Point mutations in a minibinder against ferric uptake regulation protein

Target, ferric uptake regulation protein: MAKPIMQRLQAQGVRLTDQRRTIAAVLEDADDHPDVEELHARANARDARISLATVYRTVKLFQEAGILDRLEFGDGRARFEDSQRAHHDHLIDMDTGEVIEFIDPDIEALQEKIARRLGYRLEGHRLELLGRKIKD

Starting minibinder, 87 residues: SAERRRRRIRRRFRRRLDKVLEEYEAKFNRLYDLLEEAKAEGGEGSEERIRLLKEQMEALDREANAEVRDLLAEYEREMEEVDREEQ

Modelled complex:
């Protein structure tokens, strides 16, 4: 069973204020991939004192502690997810920034085949596809 | 190209933002540690020192937020200009 974000942050020795705890709770409740502006809006709704700078600092700390993964794409909008979330690959719409989750068994099998051919047992991977919606 | 200009604008914004955040994290950590020390000491006068330290941390946050907002405003203006020129 995955440990709550708060427990993992405490284990890493992160300095936790009430505001950082609120941001951790927002991230714990998220089932999507919010960017900083979305995180700020949700956190500010719970505690109006939480500034945008505090959110930026907090996600950077959580990422450095290995609690959050940063999803990057070409338009500069970084999105965040819990590093212990169940595995999914990501397709990022370069025009809208939408993140589409998928799992493809053929991709998984090929990745294992390549790793084995190189003499490795695959212990994990990260795959991010960048694309634009096909028109007509 | 517009995409190359957008990438340059994003890199500059990210670099400047990282500098602001790094500088403020160092100051925050110092104040946080002093605040925790004051809580641990307790006794007469500790409540006033805790209050003053919290006020200093709030002032630091206001300064950092102003800098972040200024960087975002500049970033948004530059991106809007690229969008208009592409039109």
């Amino acid at each position: 069973m995955a440990k709550p974000i708060m427990q993992r942050l405490q284990a890493q020795g992160v300095r936790l204020t009430d505001q950082r705890r609120t941001i951790a709770a927002v991230l714990e409740d998220a089932d999507d991939h919010p960017d900083v502006e979305e995180l700020h809006a949700r956190a500010n709704a719970r505690d109006a004192r939480i500034s945008l700078a505090t959110v930026y600092r907090t996600v950077k700390l959580f990422q450095e502690a290995g609690i959050l993964d940063r999803l990057e794409f070409g338009d500069g909008r970084a999105r965040f997810e819990d590093s212990q979330r169940a595995h999914h690959d990501h397709l990022i719409d370069m025009d809208t920034g939408e993140v589409i989750e998928f799992i493809d068994p053929d991709i998984e099998a090929l990745q294992e085949k390549i790793a084995r051919r190189l003499g490795y047992r695959l212990e994990g991977h990260r795959l991010e596809l960048l694309g634009r919606k096909i028109k007509d | 190209s517009a995409e190359r200009r957008r990438r340059r604008i994003r890199r500059r914004f990210r670099r400047r933002l990282d500098k602001v955040l790094e500088e403020y994290e160092a100051k925050f950590n110092r104040l946080y540690d002093l605040l925790e020390e004051a809580k641990a000491e307790g006794g007469e006068g500790s409540e006033e020192r805790i209050r003053l330290l919290k006020e200093q941390m709030e002032a630091l946050d206001r300064e950092a937020n102003a800098e972040v907002r200024d960087l975002l405003a500049e970033y948004e203006r530059e991106m809007e200009e690229v969008d208009r020129e592409e039109q």

The site centred on a helical stretch of the target that presented L52, A53, Y56, R57 and K60. It also took in loop residues R15 to T17, the helical R20, and R70 and G76 in strands, and so combined basic side chains with a nonpolar patch. Binder helix 1 ran from target G76 across Y56 and R57 to R15, while helix 2 lay against target S51 to Y56.

All structures and binding effects described here were computed, and none was measured. Each design added mutations to the parent, meaning the best design up to that point.

Design 1. As a result of E22D and E81Q, predicted affinity toward the target was gained. On binder helix 1, E22 had made no lasting contact, whereas the shorter D22 formed a salt bridge with target K60, despite lying near the like charge of target E64. Position 81 on helix 2 stayed out of the interface. The new bridge was a plausible cause, although the mutations were not tested separately. Both were carried forward.

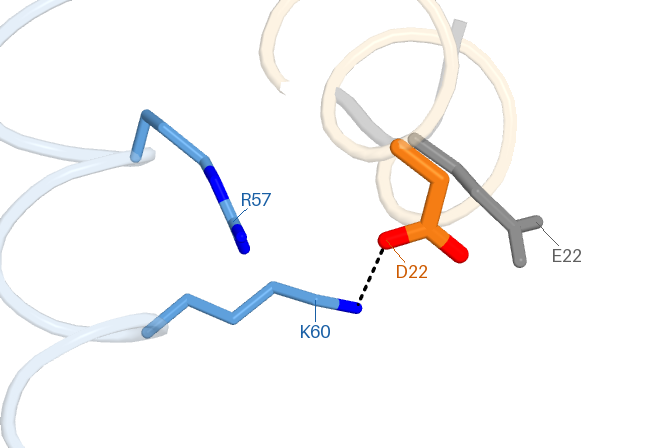
E22D beside target R57 and K60, with the old side chain in gray, the new one in orange and target residues in blue. The close-ups each come from a single predicted structure, whose polar contacts are dashed; a bond that most other predictions lack is treated as absent in the text.

Design 2. With R14Q and L17F, the binder was expected to bind the target far less avidly than the parent. On helix 1, R14 had paired with target E72 while sitting close to the like-charged target R70; Q14 instead hydrogen-bonded to R70. L17 had rested against target Y56, but F17 found no stable contact, and the salt bridge from binder D18 to target K60 disappeared. The aromatic ring may have fitted poorly in the space that leucine had filled.

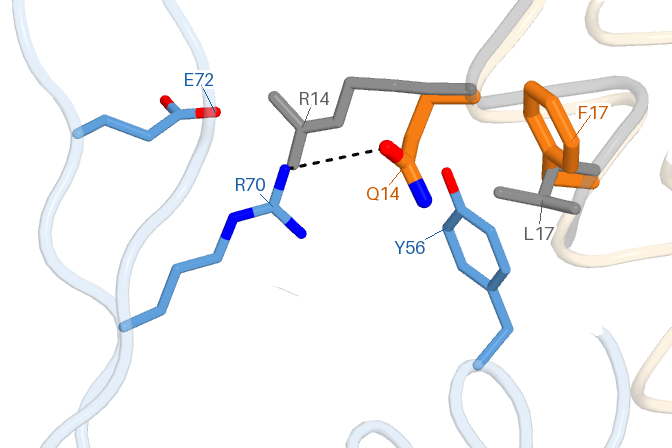
R14Q and L17F with target Y56, R70 and E72.

Design 3. With F28H and Y75H in place, modelled binding was much weaker than for the parent. F28 on helix 1 had lain against target T17 and R20, whereas H28 met target S51 in a shifted pose. Binder R10 also lost target D75, and binder L21 lost target K60. Position 75 on helix 2 made no persistent contact in either form, so the smaller, more polar ring at 28 was the likelier cause.

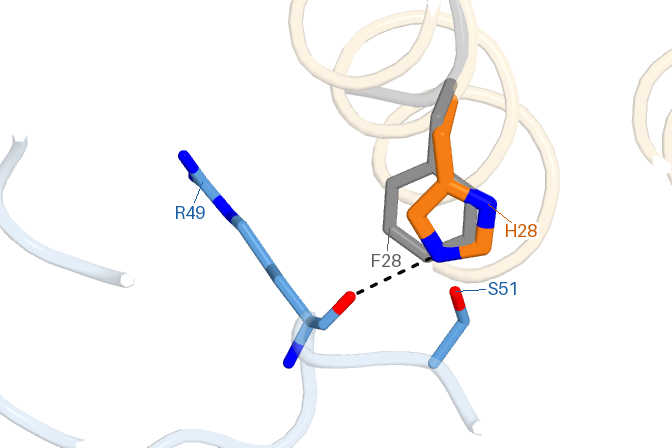
F28H with target R49 and S51, the old binder superimposed on the new pose.

Design 4. What R14Q and N29T did to predicted binding was leave it about as it was. Q14 again traded the salt bridge with target E72 for a hydrogen bond to target R70, and T29 on helix 1 leaned on target R15 as N29 had. Binder R10, Y32 and R69 lost contacts with target D75, L16 and L52, respectively, at no evident net cost. The parent was retained, and the tolerance of R14Q here pointed to L17F as the main liability in design 2.

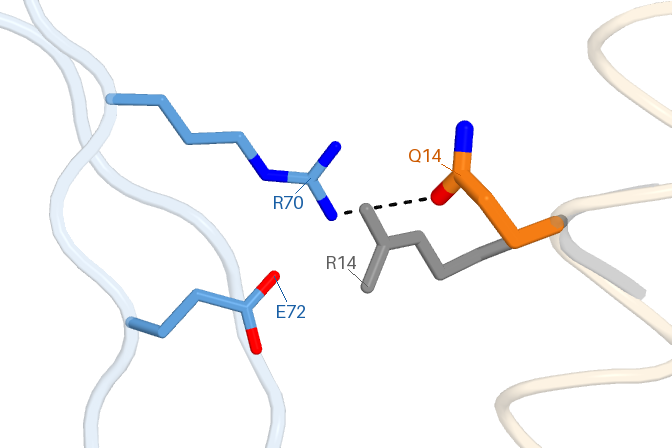
R14Q with target R70 and E72.

Design 5. Once the binder acquired L21V and Y75F, the complex was predicted to be far less stable. L21, in the middle of helix 1, had spanned target Y56, R57 and K60; the shorter V21 no longer reached Y56. Other contacts rearranged, with binder R10 leaving target D75 and binder R69 leaving target L52. Since F75 stayed off the target, poorer nonpolar packing at 21 was the more probable explanation.

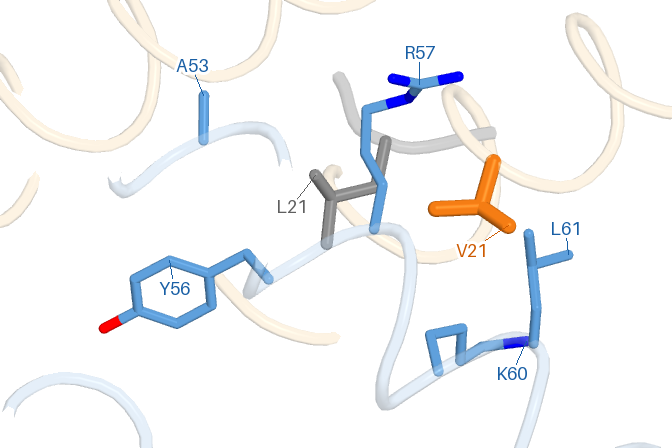
L21V with target A53, Y56, R57, K60 and L61.

Design 6. The binder bearing R14Q and Y24H was predicted to stick to the target better than the parent. Q14 gave up the salt bridge with target E72 and only grazed target R70, while H24, also on helix 1, brushed target R57 as lightly as Y24 had. Binder D18 went from a salt bridge to simple packing with target K60, and binder R10 lost target D75. Relief of repulsion near R70 may have helped, but the contacts did not clearly explain the gain. Both mutations were carried forward.

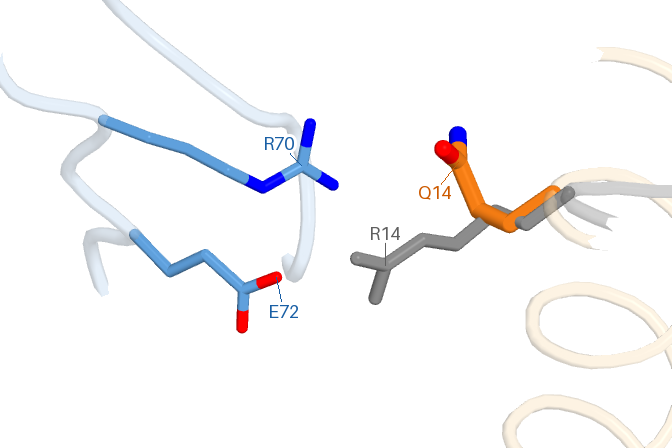
R14Q alongside target R70 and E72.

Design 7. As a result of Y32A and A64R, much of the predicted affinity was lost. Y32 on helix 1 had packed against target R15 and T17 and hydrogen-bonded to the backbone of L16, while A64 on helix 2 had just reached target A53 and R57. The mutant could not be placed reliably on the target. Removal of the ring, a bulky cation next to R57, or both could have been responsible.

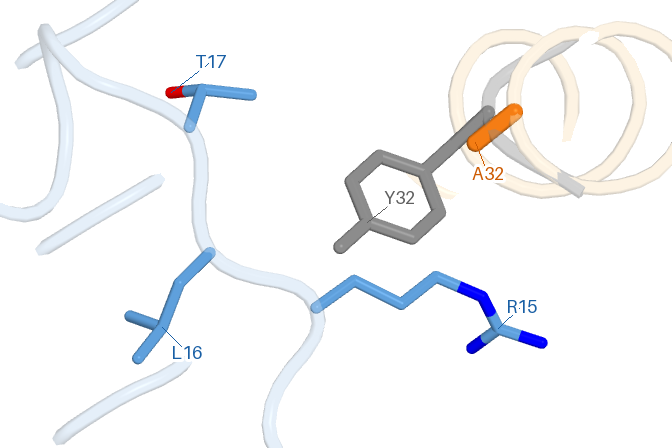
Y32A with target R15, L16 and T17, the variant superimposed on the parent's pose.

Design 8. With R10Q and V68E, the binder was expected to bind far less avidly. In the parent, R10 on helix 1 touched target G76, and V68 on helix 2 covered target A53 and Y56. No dependable binding arrangement emerged for the mutant. Burying a carboxylate against a nonpolar patch is costly, which made V68E a reasonable suspect, although R10Q may have contributed.

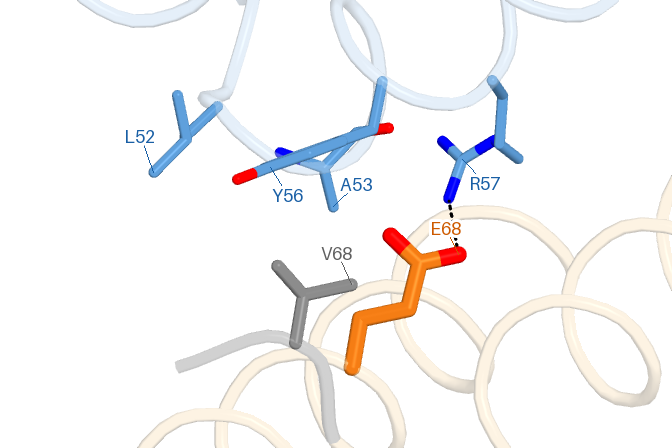
V68E with target L52, A53, Y56 and R57.

Design 9. With Y32D and N65L in place, computed binding was much weaker than for the parent. N65 on helix 2 had sat against target S51 and A53 and hydrogen-bonded to the backbone of L52 and A53, bonds that a leucine side chain cannot make. Aspartate at 32 likewise lacked the ring that had covered target R15 and T17. The mutant's position on the target was uncertain, and either loss might have accounted for the result.

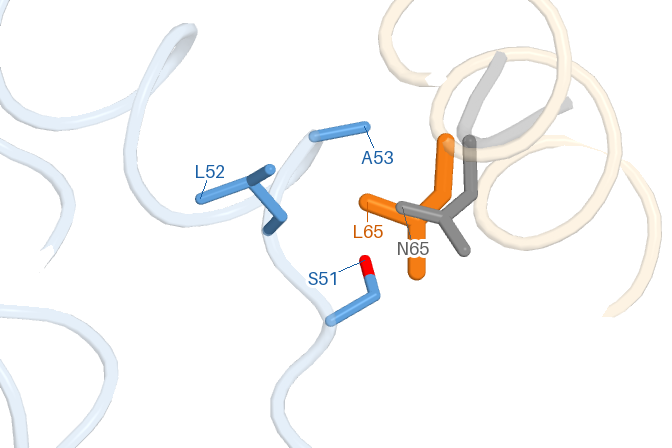
N65L with target S51, L52 and A53, the variant superimposed on the parent's pose.

Design 10. What D70G and Y75K did to predicted binding was strengthen it. Neither helix 2 position held a consistent contact with the target before or after mutation. The only contact gained lay on helix 1, where F28 now also packed against target R57. The effect may therefore have been indirect, and it could not be assigned to either mutation. Both were carried forward.

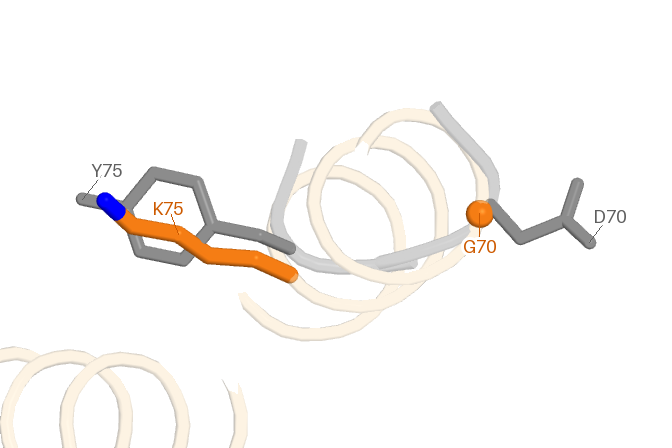
Y75K and D70G, with no target residue near enough to be drawn.

Design 11. Once the binder acquired N65K and L72V, the modelled complex was far less stable. The binder adopted a different pose, in which K65 lay against target E37, H40 and L52 and hydrogen-bonded to H40, replacing the bonds from N65 to the target backbone. Further along helix 2, L72 had skimmed target E37, L52 and Y56, whereas V72 made only glancing contact with G76. The new contacts apparently could not replace the anchoring provided by asparagine.

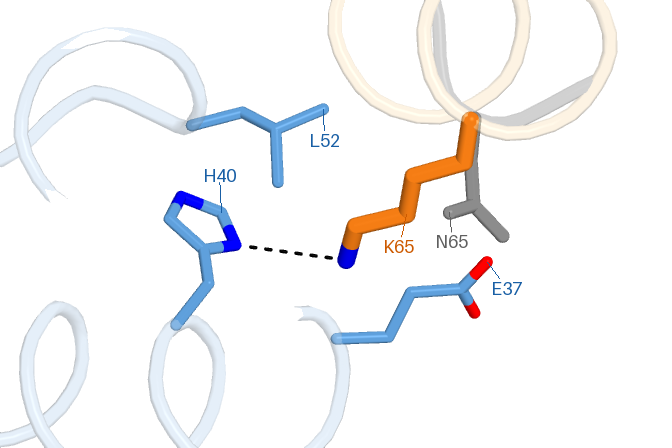
N65K with target E37, H40 and L52, the old binder superimposed on the new pose.

Design 12. The binder bearing L21E and F28W was predicted to stick far worse than the parent. L21 had packed against target Y56, R57 and K60, and F28 against target T17, R20 and R57; the mutant had no well-defined placement. Despite the nearby positive charges, position 21 probably needed a nonpolar group against the tyrosine ring and the aliphatic stems of the basic residues. Tryptophan may also have been too large at 28.

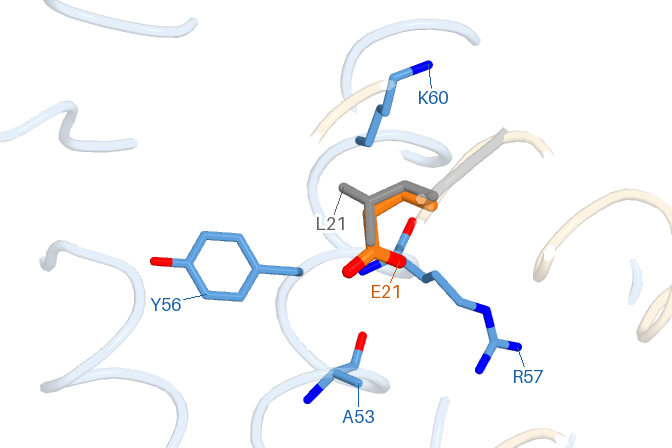
L21E with target A53, Y56, R57 and K60, the variant superimposed on the parent's pose.

Design 13. As a result of R10K and L21N, predicted affinity fell steeply. The contacts of binder R10 with target G76 and of L21 with the target helix gave way to a complex too uncertain to interpret. Lysine preserved the charge at 10, whereas asparagine put a polar amide in place of a hydrocarbon of similar size. Together with designs 5 and 12, this suggested that both the reach and the nonpolar character of L21 mattered.

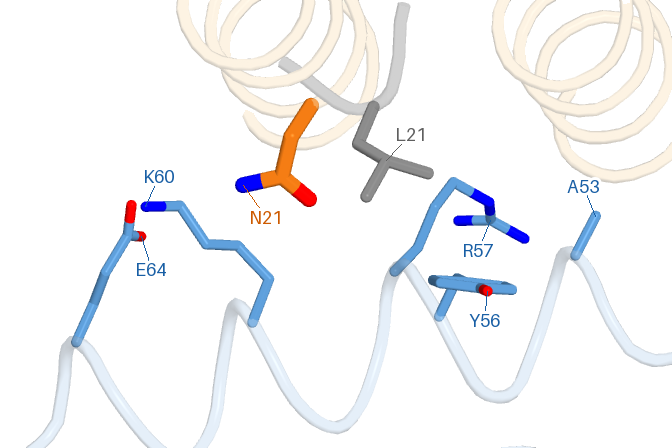
L21N with target A53, Y56, R57, K60 and E64.

Design 14. With L17V and Y32E, the binder was expected to bind much less avidly. V17 kept the contact with target Y56, while E32 exchanged the tyrosine's packing and backbone hydrogen bond for salt bridges with target R15 and R20. The pose shifted: binder K75 paired with target E37, but binder L21 lost target R57 and Q14 lost its hydrogen bond to target R70. Charge pairing at 32 seemed a poor substitute for the tyrosine's fit against the loop.

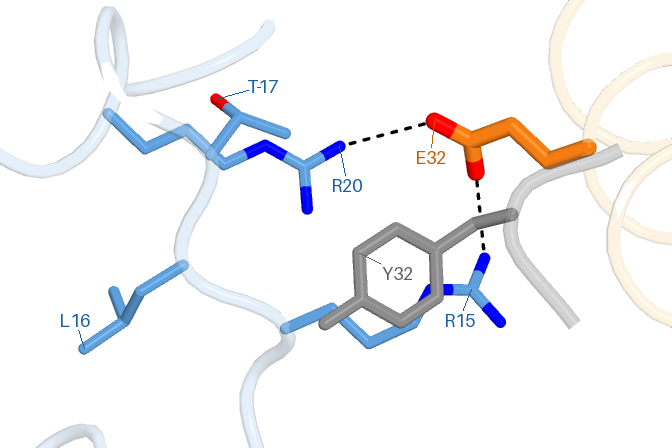
Y32E with target R15, L16, T17 and R20.

Design 15. With N29E and N65G in place, predicted binding was far weaker than for the parent. E29 stayed against target R15 and added salt bridges to R15 and R20, but G65 lost the bonds to the target backbone and scarcely reached A53. Binder F28, Y32 and V68 also lost contacts with target R20, L16 and A53, respectively. As in designs 9 and 11, removal of N65 was a likely cause, and glycine may additionally have loosened helix 2.

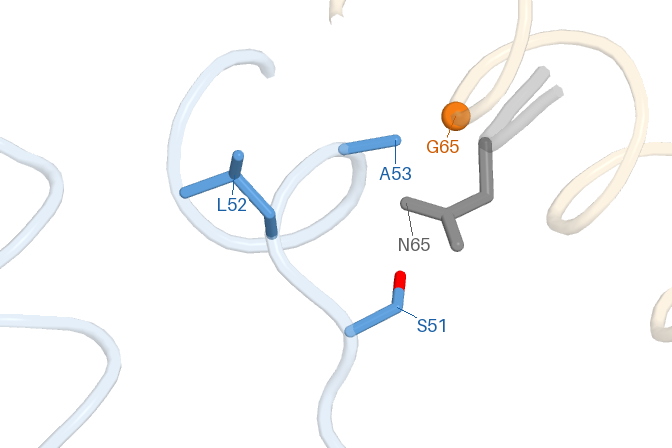
N65G with target S51, L52 and A53.

Design 16. What L17A and E25K did to computed binding was weaken it greatly. On helix 1, E25 had formed salt bridges with target R20 and R57, and L17 had met target Y56. No trustworthy pose was obtained for the mutant. Lysine presumably turned attraction to the arginines into repulsion, and alanine may have been too short to reach Y56.

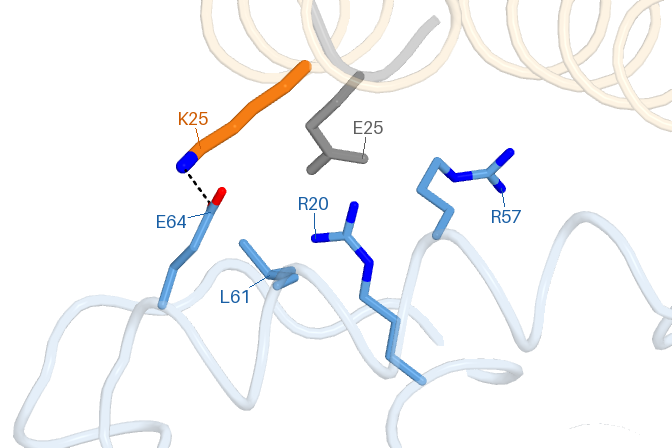
E25K with target R20, R57, L61 and E64.

Design 17. Once the binder acquired I50V and R69Y, the complex was predicted to be about as stable as before. On helix 2, position 50 remained outside the interface, and Y69 rested on target L52 as R69 had. Binder F28 lost its contact with target R57 without apparent penalty. Position 69 seemed to accept either large side chain, and the parent was retained.

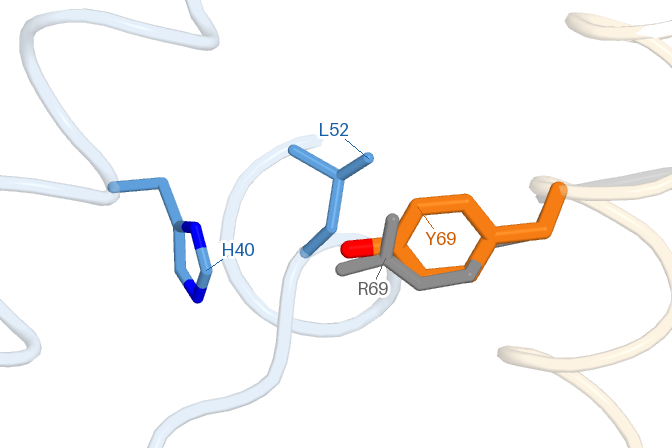
R69Y with target H40 and L52.

The best design overall was design 10, which carried R14Q, E22D, Y24H, D70G, Y75K and E81Q. It was predicted to bind far better than the starting minibinder. In its confidently modelled interface, binder Q14 and H24 hydrogen-bonded to target R70 and R57, respectively.

Final sequence: SAERRRRRIRRRFQRRLDKVLDEHEAKFNRLYDLLEEAKAEGGEGSEERIRLLKEQMEALDREANAEVRGLLAEKEREMEQVDREEQ

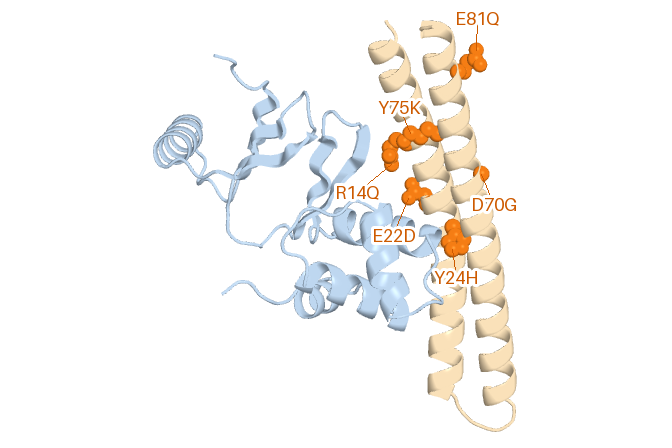
The whole final complex, with the target in pale blue, the binder in pale orange and side chains that differ from the start as orange spheres.

Because mutations came in pairs, the preferences of single positions remained inferences. The predictions favored a nonpolar binder core of L17, L21 and V68 around target Y56, aromatic F28 and Y32 against the target's R15 to R20 segment, and the N65 amide bonded to the backbone of target L52 and A53. Around these, the favored design placed acidic D22 by target K60, E25 by R20 and R57, and the untested D33 by R15. Binder positions 14, 24, 29 and 69 tolerated some change. The predictions disfavored polar or shorter residues at 21, an aromatic ring at 17, an acid at 68, a positive charge at 25, and the replacements tried for F28, Y32 and N65, even in designs that gained salt bridges.